The surface this binder covers is mostly helical, with aromatic and aliphatic side chains set among charged and polar ones. It belongs to a phage protein, of which the sequence here may be a single domain.

Target: MKITLQNAEGQKDFYLPQFIPGSATFEASTLADELHAELVPKETIERASNFVARVYGNQFTAQEFVDGTHVWFLSLTIHSICLTIMGRLNEAIQVMETVEDAKKKLMEQLEMKPKETQSSIKTS

Starting design, a 63-residue minibinder: SREELEAAIETYVRAAKRRLLAKIRSDRLKRAGDKDAEERYERLKRRIERIMDRALEEVRRAN

Folding the sequences together gives this model.
Amino acid sequence: MKITLQNAEGQKDFYLPQFIPGSATFEASTLADELHAELVPKETIERASNFVARVYGNQFTAQEFVDGTHVWFLSLTIHSICLTIMGRLNEAIQVMETVEDAKKKLMEQLEMKPKETQSSIKTS
Amino acid sequence: SREELEAAIETYVRAAKRRLLAKIRSDRLKRAGDKDAEERYERLKRRIERIMDRALEEVRRAN
């Protein structure tokens, strides 16, 4: 499972280790159940971020994960990681495809000049 | 406004999550032999996609 985190220096990719202890599956399953909800409590996000940092071998801290992931996709990104650890790989891929598609569509709207731009005629 | 923009983005992302979860459930039901699962998913998907389209328009307007 590859994730990409943003920081002041740009983007960096991190890979889930090939070997993950069986005990991680229990916590991943518990978190995935909570992340299945439409609205996910802050407490769940905090526990999940600590779990993500740990299962990635502490290649980044929980704070670096939270700060490096778009706020709009934080819960979905965690959900995909949990599904991967649980061996639900097709579902994990579907989650990440949803994240990437939503990111593209939202960024298209945000990077386009605002609606007011079409009324803002600059000839100078 | 910033509040309107953030609300529209949240609506879009929540709807995208609903569509995703509905698809995963549909795929699981189909594997379990539910022959009507895909038709139910397609109806729900269309409703959700209308919500998503309106939310994207609101993102553009509020940005």

Every structure and binding effect described here is predicted by computation, not measured.

The binder's first helix makes most of the starting contacts, reaching from target Leu110 and Trp72 to Glu91, while its second helix and tail lie against target Lys105, Gln109 and Leu110. All replacements are in the binder, and each mutant is made from the best design so far.

## Mutant 1

Are Tyr12Val and Asn63Ile together expected to enhance or reduce affinity?

Result: They are expected to reduce it greatly. In the first helix, Tyr12 lies against target Ala102, Lys105 and Leu106, whereas the smaller valine reaches only Leu106. At the tail, Ile63 still touches target Leu110 but loses asparagine's hydrogen bond to its backbone. Either loss could matter.

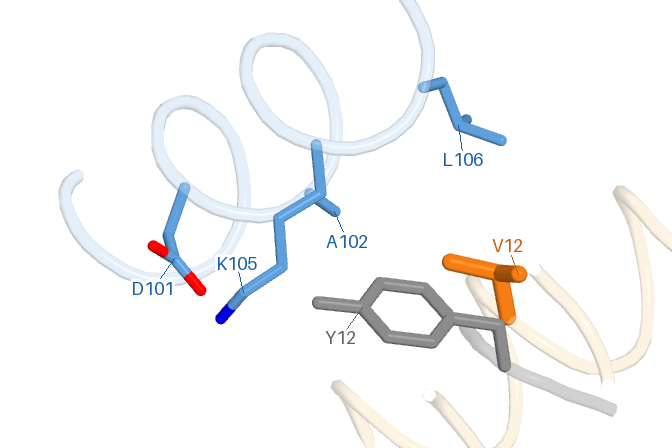
Tyr12Val, with the old side chain gray, the new one orange, and target Asp101, Ala102, Lys105 and Leu106 blue. The close-ups each come from a single predicted structure, whose polar contacts are dashed; the text counts only contacts that most of the models share.

## Mutant 2

Is the mutant with Tyr12Met, Lys23Leu, Arg31His and Asn63Ser predicted to bind worse than the best design so far?

Result: Yes, far worse. It cannot be placed reliably on the target, so its contacts are unknown. Tyr12 and Asn63 again change together, hinting that at least one is important.

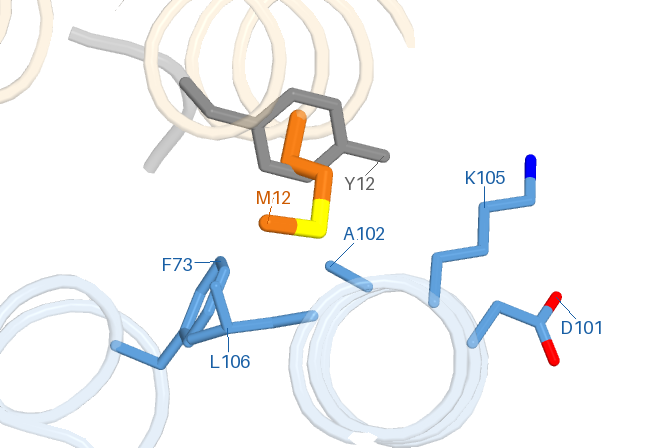
Tyr12Met, shown with target Phe73, Ala102, Lys105 and Leu106.

## Mutant 3

What is the predicted binding outcome of Ile9Lys with Asn63Val?

Result: A large reduction. Lys9 occupies isoleucine's place against target Trp72 and Leu106, where a charge is probably costly to shield from water. Val63 also gives up the tail's hydrogen bond to target Leu110, touching Lys113 instead.

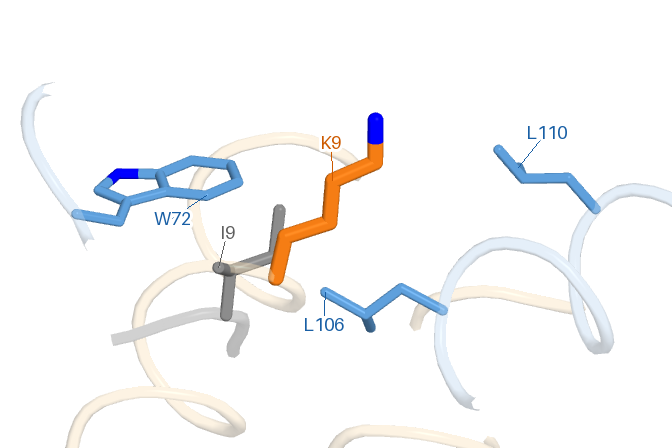
Ile9Lys, shown with target Trp72, Leu106 and Leu110.

## Mutant 4

Following Arg18Phe and Arg60Lys, how does the binder compare with the best design so far?

Result: It is predicted to bind far worse. Arg18 forms a salt bridge with target Glu38, while the uncharged phenylalanine finds no lasting partner. On the second helix, Lys60 picks up target Met112, apparently too little to compensate.

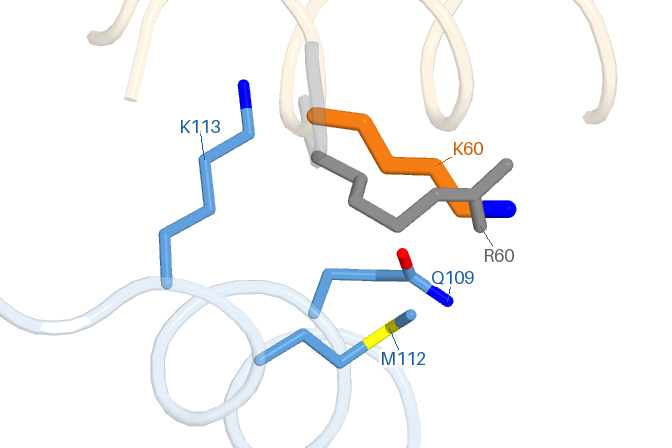
Arg60Lys, shown with target Gln109, Met112 and Lys113.

## Mutant 5

Should we expect Arg28Gln with Arg61Asp to raise or lower affinity?

Result: Neither is expected, and the starting design stays. Arg28 pairs with target Glu91 but sits near the positive target Arg88. Glutamine removes both the attraction and the repulsion, which may cancel. Binder position 61 has no steady contact either way.

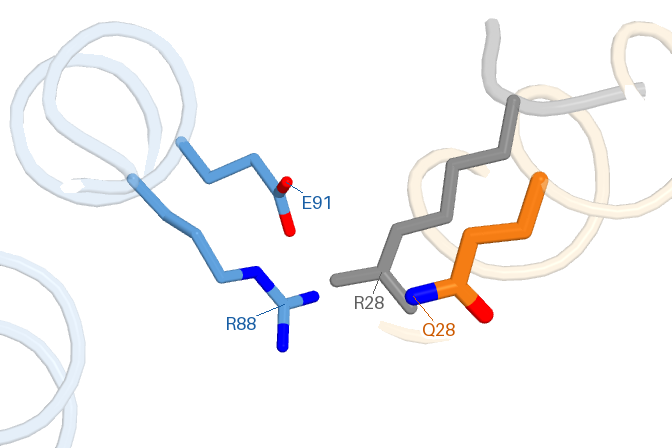
Arg28Gln, shown with target Arg88 and Glu91.

## Mutant 6

Do Ile9Leu, Leu20Tyr, Ile24Asn and Arg61Glu make predicted binding worse?

Result: Yes, much worse, and no dependable bound structure emerges. Three packing residues of the first helix change at once. Tyrosine may be too bulky for Leu20's place against target Gln94, Val95 and Thr98, but its effect cannot be separated from the others.

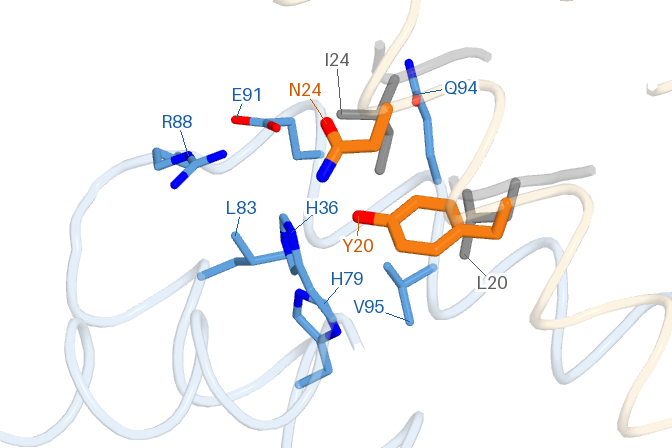
Leu20Tyr and Ile24Asn, shown with target His36, Glu91, Gln94 and Val95.

## Mutant 7

What do Leu21Ile and Ile24Leu do to computed binding?

Result: They improve it, and both are carried forward. Ile21 still rests on target His36 and Leu24 on target Glu91, while binder Lys23 gains a hydrogen bond to target Gln94. Moving a side-chain branch preserves size and hydrophobicity, so the gain may reflect a finer fit.

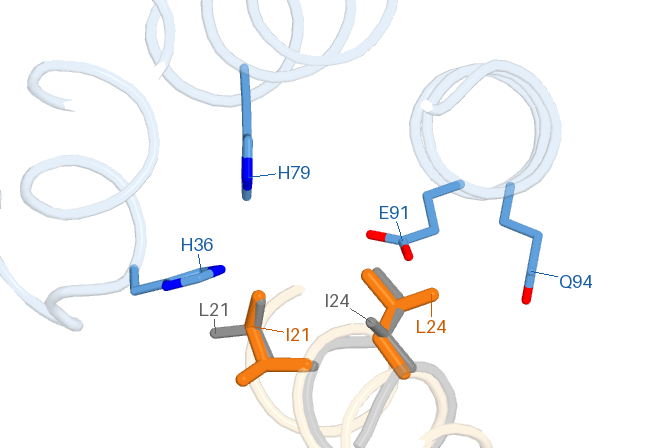
Leu21Ile and Ile24Leu, shown with target His36, His79, Glu91 and Gln94.

## Mutant 8

After Ala16Ile and Leu24Arg, how does binding compare with that of the best design so far?

Result: It is predicted to be comparable, and neither is kept. Arg24 leaves target Glu91 and hydrogen-bonds to His36, but approaches the like-charged target Arg88. Ile16 only grazes the target. Gains and losses here and elsewhere seem to balance.

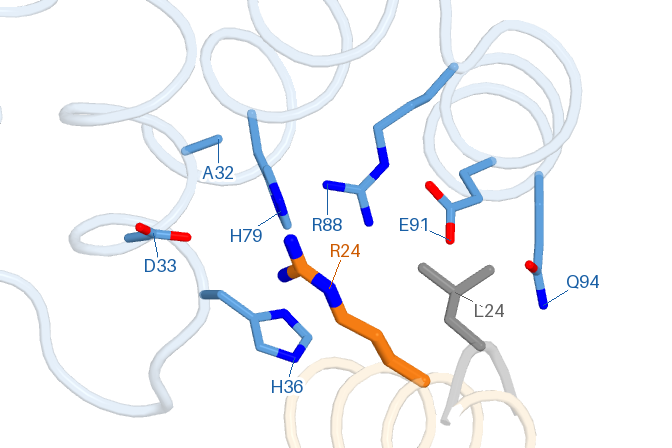
Leu24Arg, shown with target His36, Arg88 and Glu91.

## Mutant 9

Is Ile9Tyr with Arg60Leu expected to strengthen or weaken binding?

Result: It is expected to weaken it severely, leaving the binder's placement uncertain. Tyrosine may not fit where Ile9 meets target Trp72 and Leu106. Arg60, which in the best design so far touches target Gln109 and Met112, could also be missed.

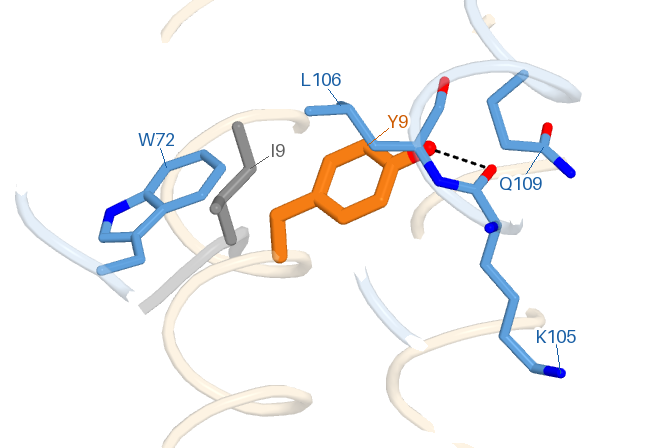
Ile9Tyr, shown with target Trp72, Lys105, Leu106 and Gln109.

## Mutant 10

Is the mutant with Leu20Ile and Arg25Lys predicted to bind worse than the best design so far?

Result: No, better, and both replacements are kept. Ile20 meets target Gln94, Val95 and Thr98 just as leucine does, and binder position 25 has no lasting partner before or after. The contacts do not explain the gain.

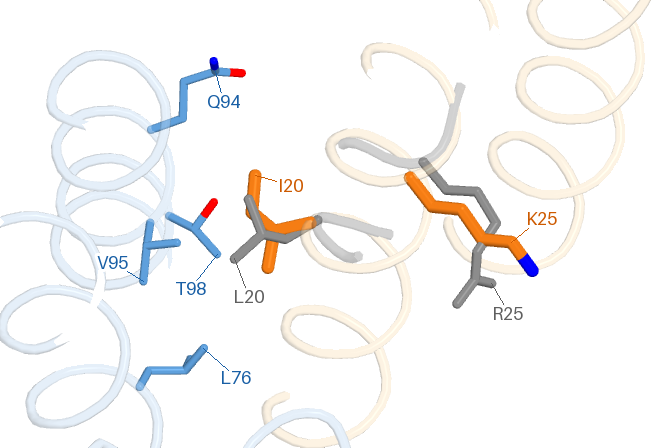
Leu20Ile and Arg25Lys, shown with target Leu76, Gln94, Val95 and Thr98.

## Mutant 11

What is the modelled effect of Leu5Phe and Leu56Tyr on binding?

Result: A reduction. Phe5 stays on target Leu110, but the binder's Asn63 stops packing there. On the second helix, Tyr56 keeps target Lys105 and loses Gln109. The larger rings may crowd this end of the interface.

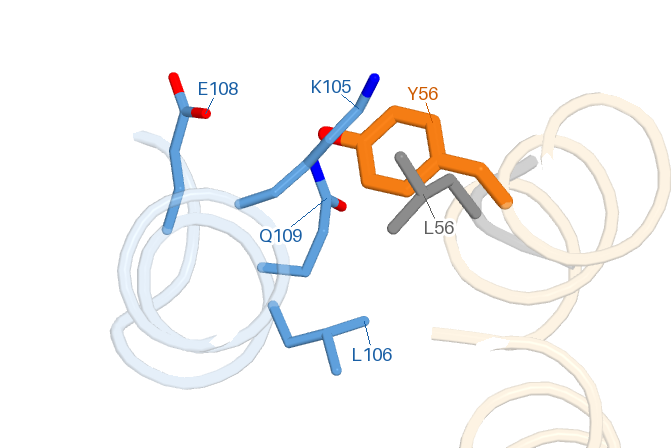
Leu56Tyr, shown with target Lys105, Leu106, Glu108 and Gln109.

## Mutant 12

With Arg28Val and Arg31Ser, how does the binder measure up to the best design so far?

Result: It is predicted to bind far worse, with no trustworthy placement. Both arginines lie near target Glu91, Arg28 forming a salt bridge. Since mutant 5 tolerates losing that bridge, the cause may be the removal of both charges, or the weaker helix-forming tendency of valine and serine.

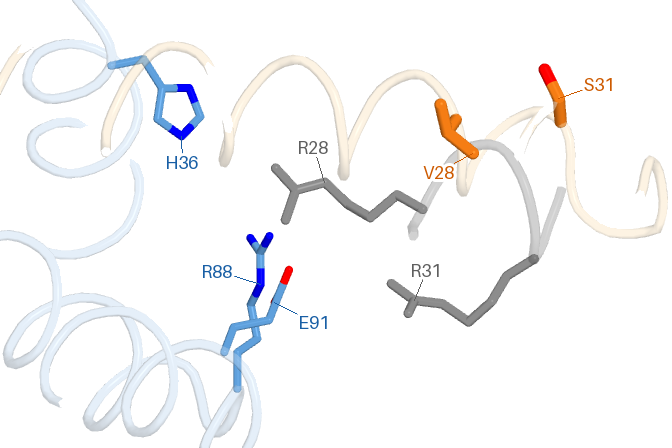
Arg28Val and Arg31Ser laid onto the earlier design's pose, with target His36, Arg88 and Glu91.

## Mutant 13

Are Ile20Ser, Ile21Tyr, Asp27Glu and Ala32Glu expected to enhance or reduce affinity?

Result: They are expected to reduce it sharply. Ser20 hydrogen-bonds to target Gln94 and Tyr21 to target His79, but serine loses the packing on target Val95, and binder Lys23 loses its bond to Gln94. The new glutamates make little or no contact. Added hydrogen bonds apparently need not repay lost hydrophobic packing.

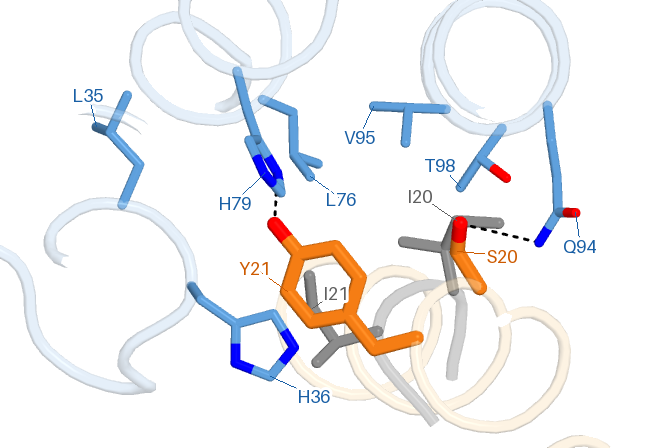
Ile20Ser and Ile21Tyr, shown with target His36, His79, Gln94, Val95 and Thr98.

## Mutant 14

Do Ile9Leu and Ile20Val leave predicted binding worse than in the best design so far?

Result: Yes, far worse. Leu9 retains target Trp72 and Leu106, and Val20 retains target Gln94, Val95 and Thr98, so the contacts offer no explanation. Exact shape may matter at one or both positions.

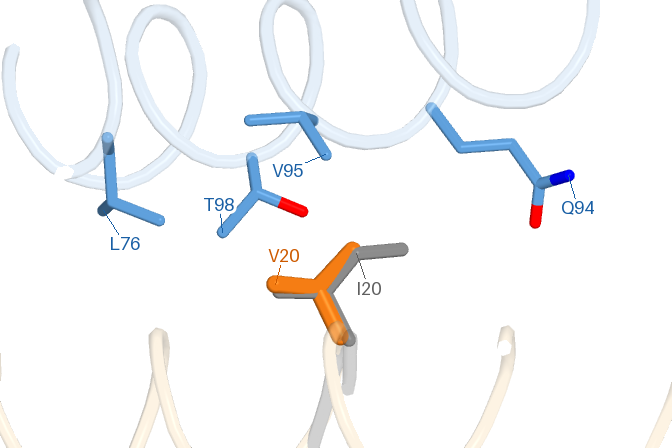
Ile20Val, shown with target Leu76, Gln94, Val95 and Thr98.

## Mutant 15

What is the predicted binding outcome of Arg14Asn, Ile48His, Glu58Asp and Arg60Gly?

Result: An improvement, and all four are carried forward. Going in, Arg14 holds the salt bridge to target Glu38; with Asn14, binder Arg18 takes it back, and Lys17 gains a hydrogen bond to target Ser75. Gly60 only brushes target Gln109, and second-helix positions 48 and 58 have no steady contact. The rearranged polar contacts may help, but no single replacement can be credited.

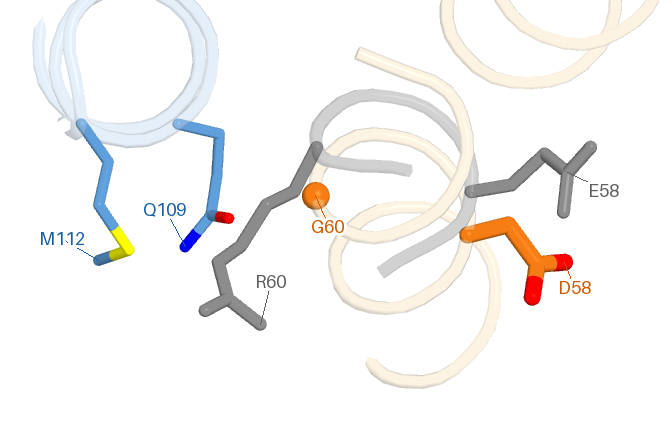
Arg60Gly and Glu58Asp, shown with target Gln109 and Met112.

## Mutant 16

Following Lys17Trp, Arg18Lys, Leu56Ile and Gly60Ser, how does the binder compare with the best design so far?

Result: Its computed binding is much weaker. Trp17 spreads over target Leu35, His36, Ser75 and Leu76 but lacks lysine's hydrogen bonds, and Lys18 fails to hold target Glu38. Ile56 keeps leucine's partners and Ser60 bonds to target Gln109, so the first helix's polar losses are the likelier cause.

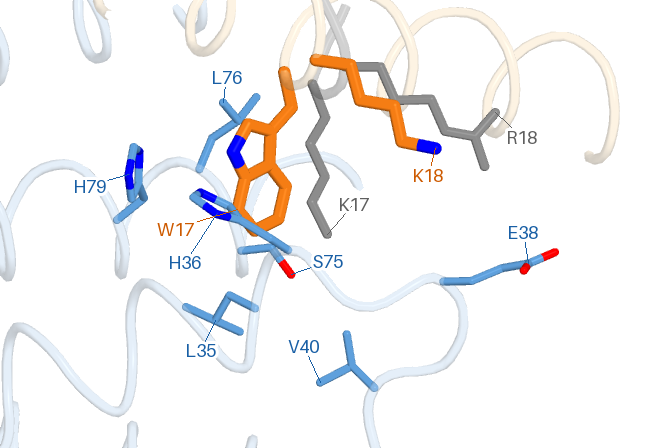
Lys17Trp and Arg18Lys, shown with target Leu35, His36, Glu38, Ser75 and Leu76.

## Mutant 17

Should Leu5Phe, Arg19Lys, Leu24Val and Asp27Tyr be expected to raise or lower affinity?

Result: They are expected to lower it. Phe5 adds target Trp72, Lys19 settles on target Thr98, Val24 keeps target Glu91, and Tyr27 hydrogen-bonds to target Asn90. However, the binder shifts: Val13 leaves target Trp72, and Ile20 and Lys23 lose target Gln94. The new contacts seem to displace more useful ones.

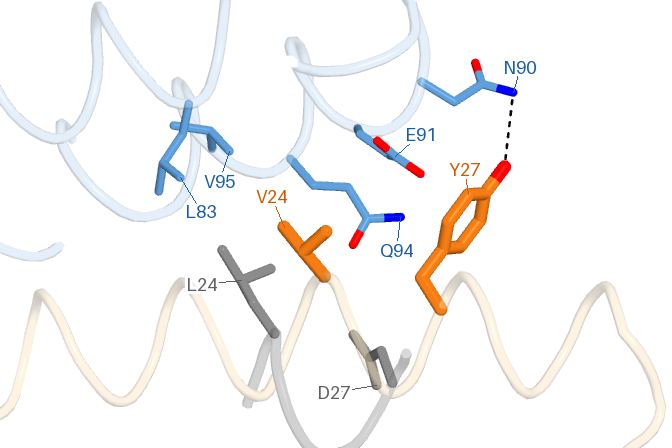
Leu24Val and Asp27Tyr, shown with target Asn90, Glu91 and Gln94.

## What the predictions favor

The best design overall is mutant 15, predicted to bind far better than the start. It carries Arg14Asn, Leu20Ile, Leu21Ile, Ile24Leu, Arg25Lys, Ile48His, Glu58Asp and Arg60Gly.

Final design: SREELEAAIETYVNAAKRRIIAKLKSDRLKRAGDKDAEERYERLKRRHERIMDRALEDVGRAN

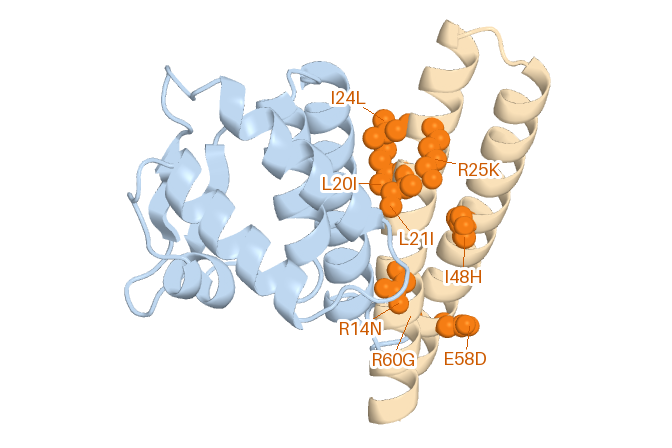
The final complex, with the target pale blue, the binder pale orange and side chains that differ from the start as orange spheres.

Because replacements always come in groups, preferences at single positions are inferences. The predictions favor aliphatic side chains along the binder's first helix: Leu5 on target Leu110, Ile9 and Val13 on Trp72, Ile20 on Val95 and its neighbors, Ile21 on His36, and Leu24 on Glu91. Binder Tyr12, Leu56 and Val59 cover the target helix from Ala102 to Gln109.

Around this packing they favor polar links from binder Lys17 to target Leu35 and Ser75, Arg18 to target Glu38, Lys23 to target Gln94, and Asn63 to the target backbone at Leu110. They argue against changing the binder's isoleucines at 9 and 20, placing aromatic rings at 5, 17, 18 or 56, and removing the arginines at 28 and 31 together.